Side-chain swaps in an antibody Fv against a Dyadobacter Rho-binding antiterminator

The target, a Rho-binding antiterminator from Dyadobacter or possibly one domain of it: MSKRIIRIAGNRLRPQLLQLTGQMLNVVQQDGLTYYGQLVQIEKDGFTISDQRNHLHHFVDAELYEIVLDQKAAF

The starting antibody Fv: VH: QVQLVESGGGVVQPGRSLRLSCAASGFTFSDYFMHWIRQSPGKGLEWVAIIGGDEDFIYYADSVKGRFTISRDNSKNTLYLQMNSLRAEDTAVYYCAKDGLEPGIYTGAMAVWGQGTTVTVSS VL: DIQMTQSPSTLSTSVGDRVTITCRASQSIDNFLAWYQQKPGKAPKLLIYKASSLLSGVPSRFSGSGSGTEFTLTISSLQPDDFATYYCQQAMKGITFGQGTKLEIK

Folding the sequences together gives this model.
Amino acid sequence: MSKRIIRIAGNRLRPQLLQLTGQMLNVVQQDGLTYYGQLVQIEKDGFTISDQRNHLHHFVDAELYEIVLDQKAAF
Amino acid sequence: QVQLVESGGGVVQPGRSLRLSCAASGFTFSDYFMHWIRQSPGKGLEWVAIIGGDEDFIYYADSVKGRFTISRDNSKNTLYLQMNSLRAEDTAVYYCAKDGLEPGIYTGAMAVWGQGTTVTVSS
Amino acid sequence: DIQMTQSPSTLSTSVGDRVTITCRASQSIDNFLAWYQQKPGKAPKLLIYKASSLLSGVPSRFSGSGSGTEFTLTISSLQPDDFATYYCQQAMKGITFGQGTKLEIK
Repeated sequence: MSKRIIRIAGNRLRPQLLQLTGQMLNVVQQDGLTYYGQLVQIEKDGFTISDQRNHLHHFVDAELYEIVLDQKAAF
Repeated sequence: QVQLVESGGGVVQPGRSLRLSCAASGFTFSDYFMHWIRQSPGKGLEWVAIIGGDEDFIYYADSVKGRFTISRDNSKNTLYLQMNSLRAEDTAVYYCAKDGLEPGIYTGAMAVWGQGTTVTVSS
Repeated sequence: DIQMTQSPSTLSTSVGDRVTITCRASQSIDNFLAWYQQKPGKAPKLLIYKASSLLSGVPSRFSGSGSGTEFTLTISSLQPDDFATYYCQQAMKGITFGQGTKLEIK
């Protein structure tokens, strides 16, 4: 039983976003800032997560370095 | 008033190709995610494909991946579905649909549908 | 793939009845669920999105509820215009529709 870390480069994210709705994501921006939250909305040029305080954070594609998520093993 | 009108359906033999068109009016076409959905007596409603406003958000159902290509021409307010290597199970009424109610926001809900165009693949 | 299963497949009812249609997802879809109405020869029409948000222009006798894996569409007092087939649809992972529930006059 092990954790799997999935990294998605910012420029490869758009083709995968549809499958990520509702999942908890670590969002790493080009400036190195990192945010953690649930993917709650997909926009034309970006997306929105809701963090653990229920604050919304909007990201545009050009500002992304990568997305990191954990894929937990089934028991 | 938002309107979507599909065209290009017909009767074709297996292995052949068809191109469907969907003419859009009454909204800023380039701001919206657009879908193709099909409906047949055997499979009911089946989502086919989605395309984002800038063609950078394209997904296909597994049943059509590699055979169908969704595209759009924003200057003509037209959505397309190129269907290659058609099979009997592709027989359906094909609908285009506008995603959501607000520009630039994907909802996964088809807020407006066209009237449909019928594709029949018979051997 | 997330499978969407509706029950019942067919429901015979009378004008004025309270109608309940159930939709079950094979895994959690949070509230990413829509309901559609379809009449013969016509395209489906969106009624409800995000499980419970009623589209503008849809009569208030329609309501949606549920989250996770179980969802319900309710018509509080059935009208003649409501005889149709109803579909649920998830948008959590990809997009899939239920098989439909046909609502017939008794």

Heavy- and light-chain residues carry the prefixes H: and L: and are numbered sequentially along each chain. Residues without a prefix belong to the target.

The site runs from a loop (R14 to Q16) through a short helical stretch (L17 to Q19) to T21 and G22. It also includes a strand (Q41 to E43) and the loop residue K44, with D61 nearby. Each mutant is compared with the working design, meaning the best so far. All structures and binding outcomes here come from computation, and none has been measured.

Mutant 1. The first swap is L:M92F in CDR-L3, where the methionine rests against T21 and G22. Computed binding is essentially unchanged, and the starting Fv remains the working design. The phenylalanine lies against G22 alone, so one hydrophobic side chain seems to substitute for another without adding anything.

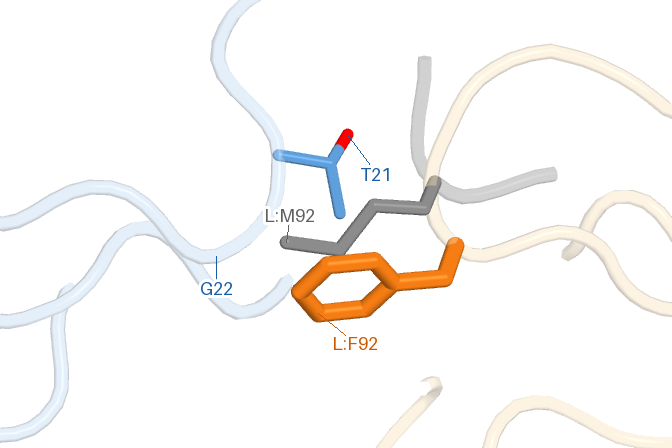
L:M92F beside T21 and G22, with the old side chain gray, the new one orange and target residues blue. In every panel, a dashed line is a polar contact in that particular model; only those that persist from model to model count as bonds in the text.

Mutant 2. L:G94T gives a side chain to a CDR-L3 glycine that only grazes L18 and Q19. The result is a better predicted binder and becomes the working design. The threonine makes no lasting contact with the target, so contacts do not explain the gain. Replacing a flexible glycine may steady the loop.

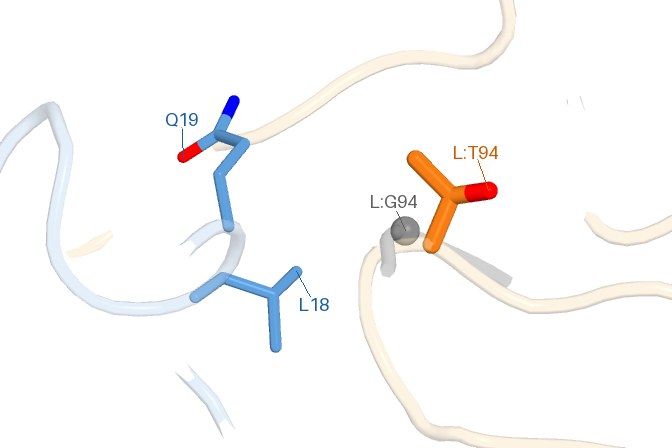
L:G94T near L18 and Q19.

Mutant 3. H:G104K in CDR-H3 is paired with L:F32H in CDR-L1. The glycine forms a backbone-to-backbone hydrogen bond with K44, and the phenylalanine leans on T21. Computed binding goes up, and both swaps are carried forward. H:K104 keeps the hydrogen bond and also packs against K44, while L:H32 only brushes T21. Lysine's long hydrocarbon stem could supply useful packing despite the matching charges, but neither swap is tested alone.

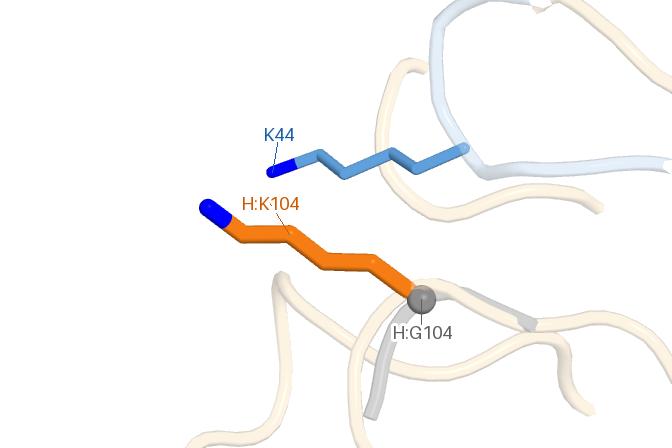
H:G104K beside K44.

Mutant 4. This mutant combines H:D54E in CDR-H2 with L:K93Q in CDR-L3. In the working design, the aspartate packs against K44 and forms a salt bridge with it, while the lysine lies against Q19. Computed binding goes down sharply, and the pair is dropped. The model cannot place this Fv reliably. A longer acid may misalign the salt bridge, or the lysine may be missed.

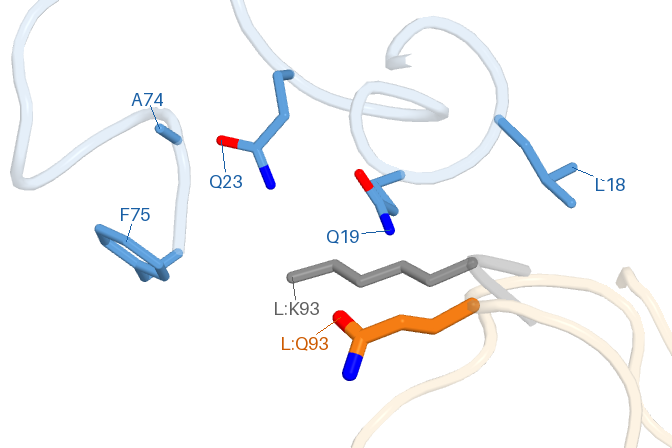
L:K93Q overlaid on the earlier pose, with L18, Q19 and Q23.

Mutant 5. H:D31L changes a CDR-H1 aspartate that pairs with the charge of K44. Alongside it, H:Y59I changes a CDR-H2 tyrosine that hydrogen-bonds to the backbone between R14 and L18 and packs on P15, Q16 and L18. This is a far poorer predicted binder and is set aside. No trustworthy pose emerges. Neither aliphatic side chain can make its predecessor's polar interactions, so either could be responsible.

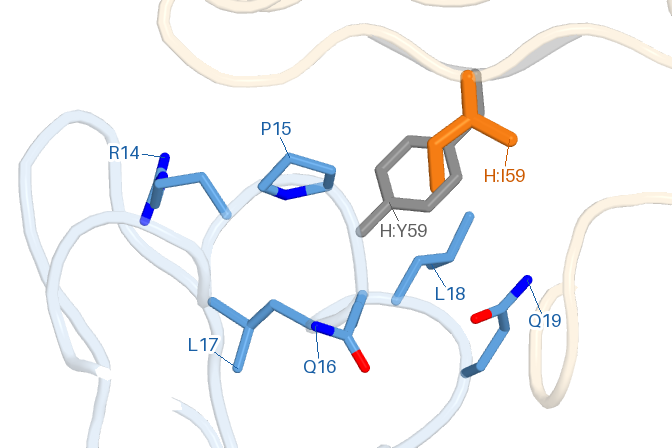
H:Y59I overlaid on the earlier pose, with R14 through Q19.

Mutant 6. H:F33L is a single swap in CDR-H1, where the ring sits against E43 and K44. Computed binding goes down steeply, so phenylalanine stays. The binding mode becomes uncertain. Leucine is also hydrophobic, which suggests that shape matters: a flat ring may cover the stems of these charged residues better than a branched chain.

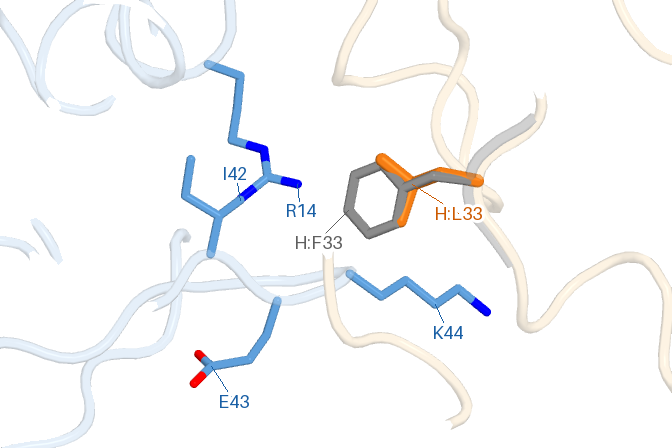
H:F33L overlaid on the earlier pose, with I42, E43 and K44.

Mutant 7. H:I105A shortens a CDR-H3 residue that packs against Q41. The mutant is a poorer predicted binder and is not kept. Alanine makes only glancing contact with Q41, I42 and E43. Its neighbor H:Y106 gains a backbone hydrogen bond to Q41, but that apparently cannot make up for the lost packing.

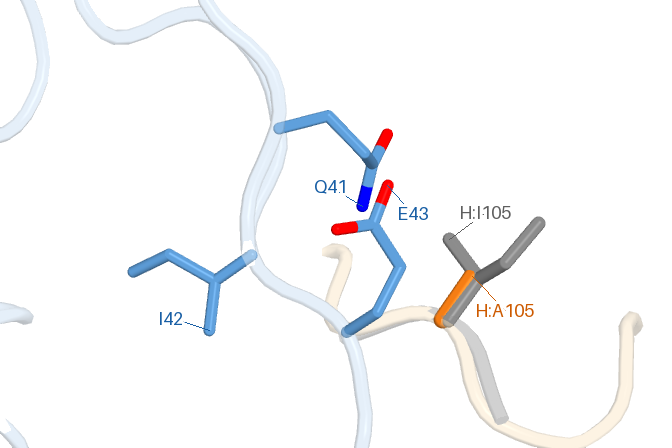
H:I105A beside Q41, I42 and E43.

Mutant 8. H:Y106N comes with L:T94I. The CDR-H3 tyrosine packs on L18 and I42 and shares a backbone-to-backbone hydrogen bond with I42, whereas the threonine at most skims L18. Computed binding goes down a long way, and neither swap is retained. The complex has no dependable geometry. A small polar amide seems ill suited to the hydrophobic L18 and I42, although the light-chain swap may contribute.

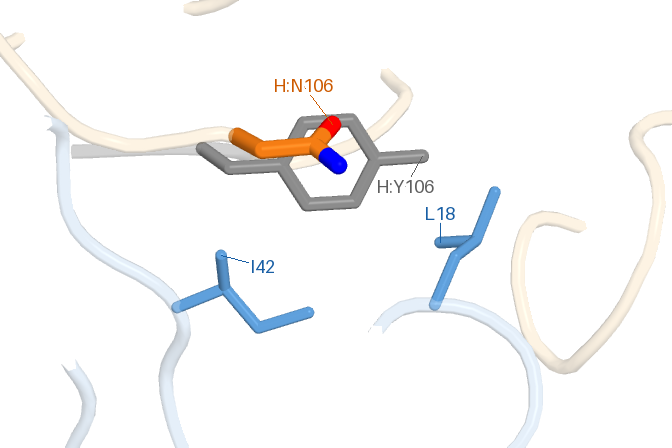
H:Y106N overlaid on the earlier pose, with L18 and I42.

Mutant 9. H:Y59S and H:Y106H change both the tyrosine along the R14 to L18 backbone and the one over L18 and I42. The outcome is a much poorer predicted binder, which is discarded. Its position on the target is unresolved. Serine keeps a hydroxyl but probably lacks the reach, and histidine offers a smaller, more polar ring to a hydrophobic patch.

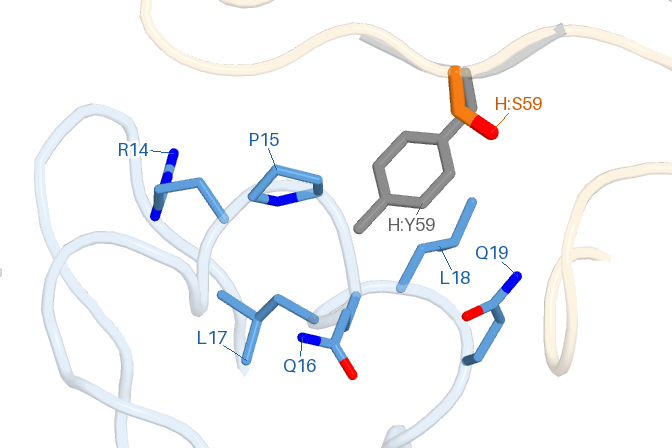
H:Y59S overlaid on the earlier pose, with R14 through Q19.

Mutant 10. H:Y59W and H:Y106I put different side chains at the same two positions, both of which touch L18. Computed binding goes down heavily, and the tyrosines remain. The prediction does not settle on a convincing arrangement. Hydrophobic bulk seems insufficient for this pair: tryptophan lacks the hydroxyl and isoleucine lacks the flat ring, though their effects cannot be separated.

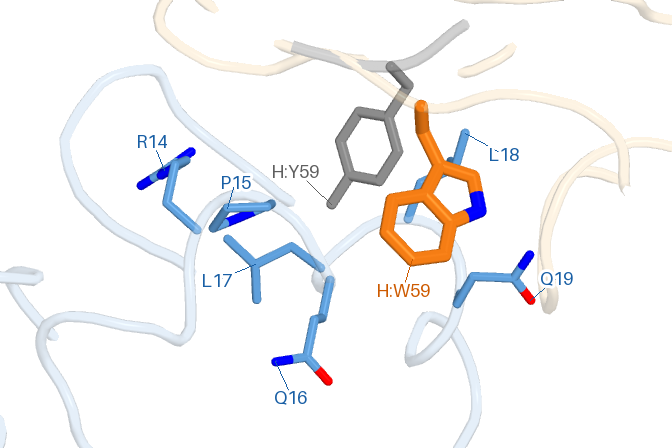
H:Y59W beside R14 through Q19.

Mutant 11. H:D56E in CDR-H2 is joined by a return of L:M92F. Here the aspartate forms a salt bridge with R14 but sits near the like-charged D61, and the methionine packs on T21 with a backbone hydrogen bond to it. Computed binding goes up, making this the working design. H:E56 packs against R14, without the salt bridge or the closeness to D61. H:D54 takes over both, leaving K44. L:F92 covers T21 and G22 but lacks the hydrogen bond. Since L:M92F was neutral earlier, the rearranged acids are a tempting explanation, but that test used a different background, so the credit stays with the pair.

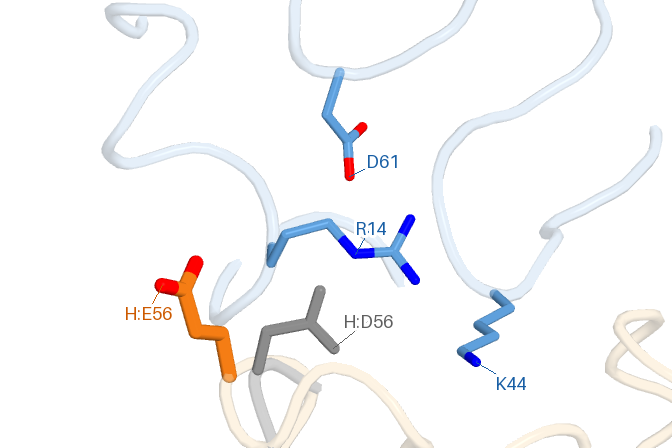
H:D56E with R14, K44 and D61.

Mutant 12. H:Y59N is combined with H:I105Y. The tyrosine being replaced bonds to the R14 to L18 backbone and packs on P15 and L18, and the isoleucine rests on Q41. This Fv is a far poorer predicted binder and goes no further. The model gives no firm placement. Asparagine can form hydrogen bonds but may not reach the loop, while a ring at H:105 may crowd the strand.

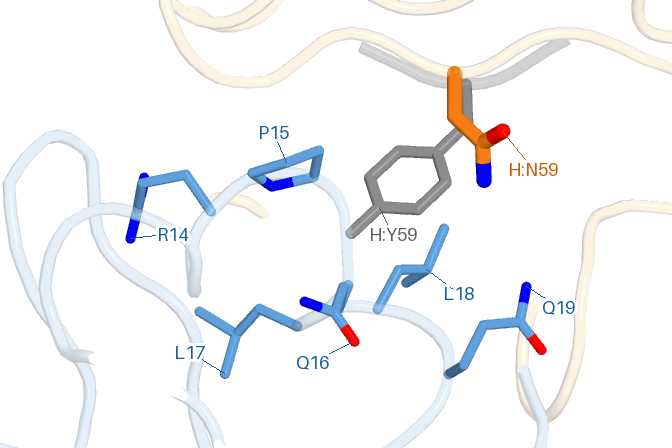
H:Y59N overlaid on the earlier pose, with R14 through Q19.

Mutant 13. H:F57W enlarges a CDR-H2 ring that lies on L18 and I42. Computed binding goes down greatly, and the working design stands. No reliable complex is predicted. H:Y106 uses the same hydrophobic patch, so there may be too little room for tryptophan's double ring.

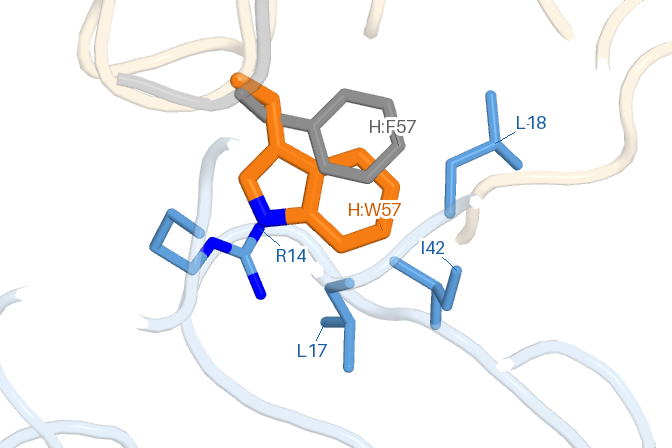
H:F57W overlaid on the earlier pose, with R14, L17, L18 and I42.

Mutant 14. H:S30E changes a CDR-H1 serine that makes a backbone hydrogen bond to K44, and L:K93N changes the lysine lying against Q19. Together they give a much poorer predicted binder and are left behind. The pose is too uncertain to read. An extra acid near K44 might look attractive, but it could disturb the loop, and asparagine may be too short to pack on Q19.

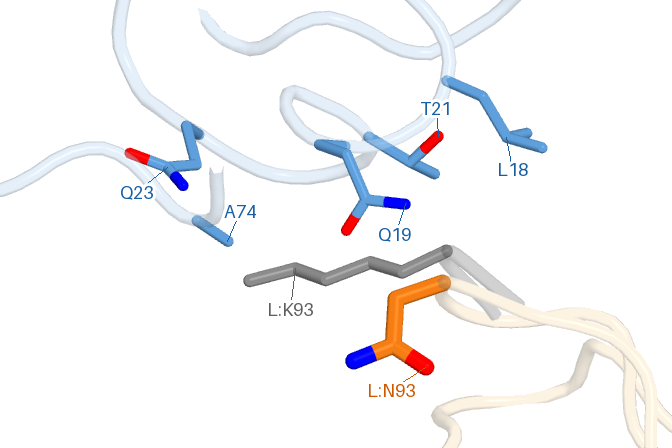
L:K93N overlaid on the earlier pose, with L18, Q19 and T21.

Mutant 15. H:D31I replaces the salt-bridge partner of K44, while H:I105V trims the side chain on Q41. Computed binding goes down sharply, so both are rejected. H:I31 packs against K44, and H:V105 still reaches Q41. The lost charge pair is the most visible change and a plausible cause, but the smaller valine may also cost something, as alanine did.

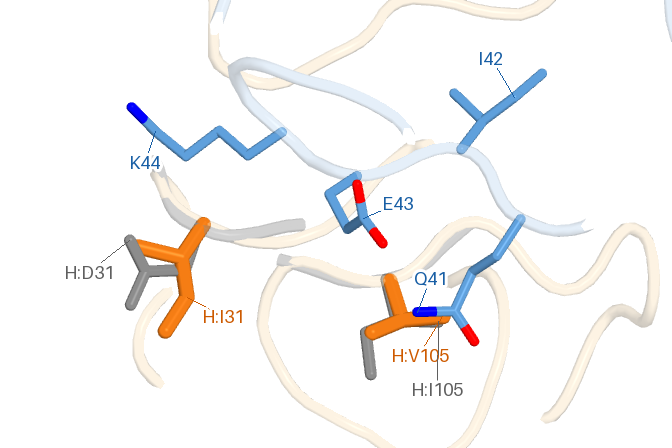
H:I105V and H:D31I with Q41 through K44.

Mutant 16. H:F57M puts a flexible chain in place of the ring on L18 and I42. The mutant is a far poorer predicted binder and is not adopted. Methionine touches R14 and L17 as well as L18 and I42, but H:D54 loses its salt bridge to R14. Wider contact need not mean a better fit. Taken with the tryptophan result, this suggests the spot suits phenylalanine's particular size and shape.

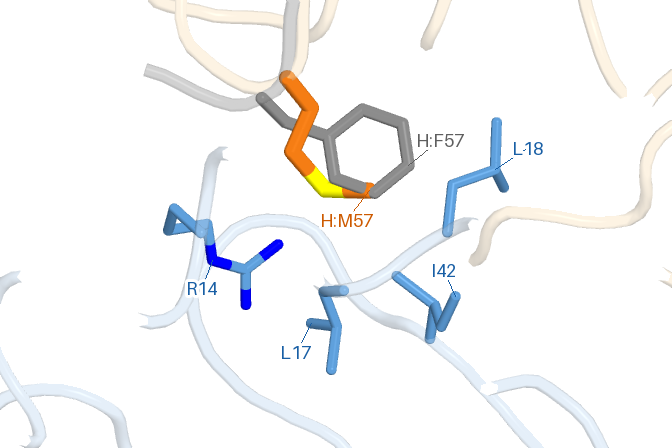
H:F57M among R14, L17, L18 and I42.

Mutant 17. H:D54Q neutralizes the aspartate that now pairs with R14 close to D61, and L:K93S shortens the lysine on Q19. Computed binding goes down steeply, leaving the working design as it is. The Fv cannot be positioned with confidence. Any relief from repulsion by D61 is presumably outweighed by losing the salt bridge, the Q19 packing or both.

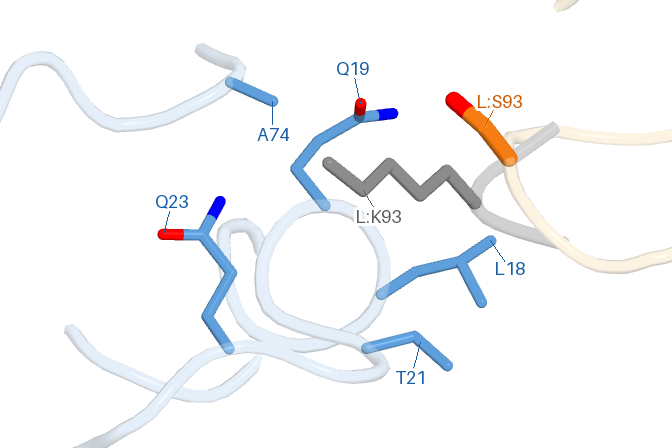
L:K93S overlaid on the earlier pose, with L18, Q19 and T21.

Mutant 18. H:F33Y adds a hydroxyl to the ring against E43 and K44. This yields a much poorer predicted binder, and phenylalanine is retained. There is no credible pose to inspect. With leucine also faring badly, the position appears to need a close fit, perhaps with no room or hydrogen-bond partner for a hydroxyl.

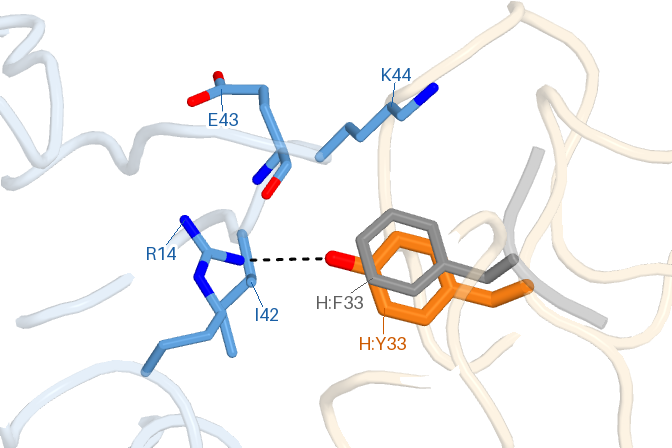
H:F33Y overlaid on the earlier pose, with I42, E43 and K44.

The best design overall is mutant 11, which carries H:D56E, H:G104K, L:F32H, L:M92F and L:G94T. It is a far better predicted binder than the starting Fv, although confidence in its modelled interface is only moderate.

Its sequence: VH: QVQLVESGGGVVQPGRSLRLSCAASGFTFSDYFMHWIRQSPGKGLEWVAIIGGDEEFIYYADSVKGRFTISRDNSKNTLYLQMNSLRAEDTAVYYCAKDGLEPKIYTGAMAVWGQGTTVTVSS VL: DIQMTQSPSTLSTSVGDRVTITCRASQSIDNHLAWYQQKPGKAPKLLIYKASSLLSGVPSRFSGSGSGTEFTLTISSLQPDDFATYYCQQAFKTITFGQGTKLEIK

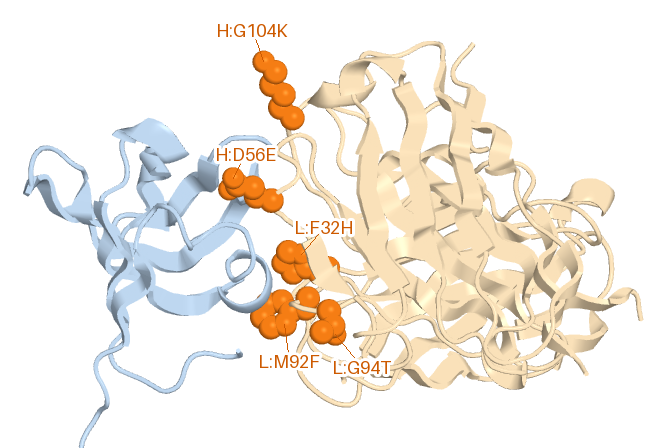
The whole final complex, with the target pale blue, the Fv pale orange and the side chains that differ from the start as orange spheres.

Against this target, the predictions favor closely fitted hydrophobic side chains with polar anchors around them. Single swaps give the clearest evidence: phenylalanine at H:57 over L18 and I42, phenylalanine at H:33 against E43 and K44, and isoleucine over alanine at H:105 on Q41. Threonine is preferred to glycine at L:94, despite making little contact.

Paired swaps support, less directly, tyrosine at H:59 along the R14 to L18 backbone and at H:106 on L18 and I42. They also favor aspartates at H:31 and H:54 to meet K44 and R14, and lysine at L:93 against Q19. H:E56, H:K104, L:H32 and L:F92 belong to improving pairs, without individual credit. Backbone hydrogen bonds from H:S30 and H:K104 to K44, and from H:Y106 to I42, complete the modelled interface.

The predictions argue against resizing or replacing the central rings, neutralizing the salt-bridging aspartates, and cutting back the packing on Q41. Even conservative swaps can be costly in this core, while the computed gains come from changes around it.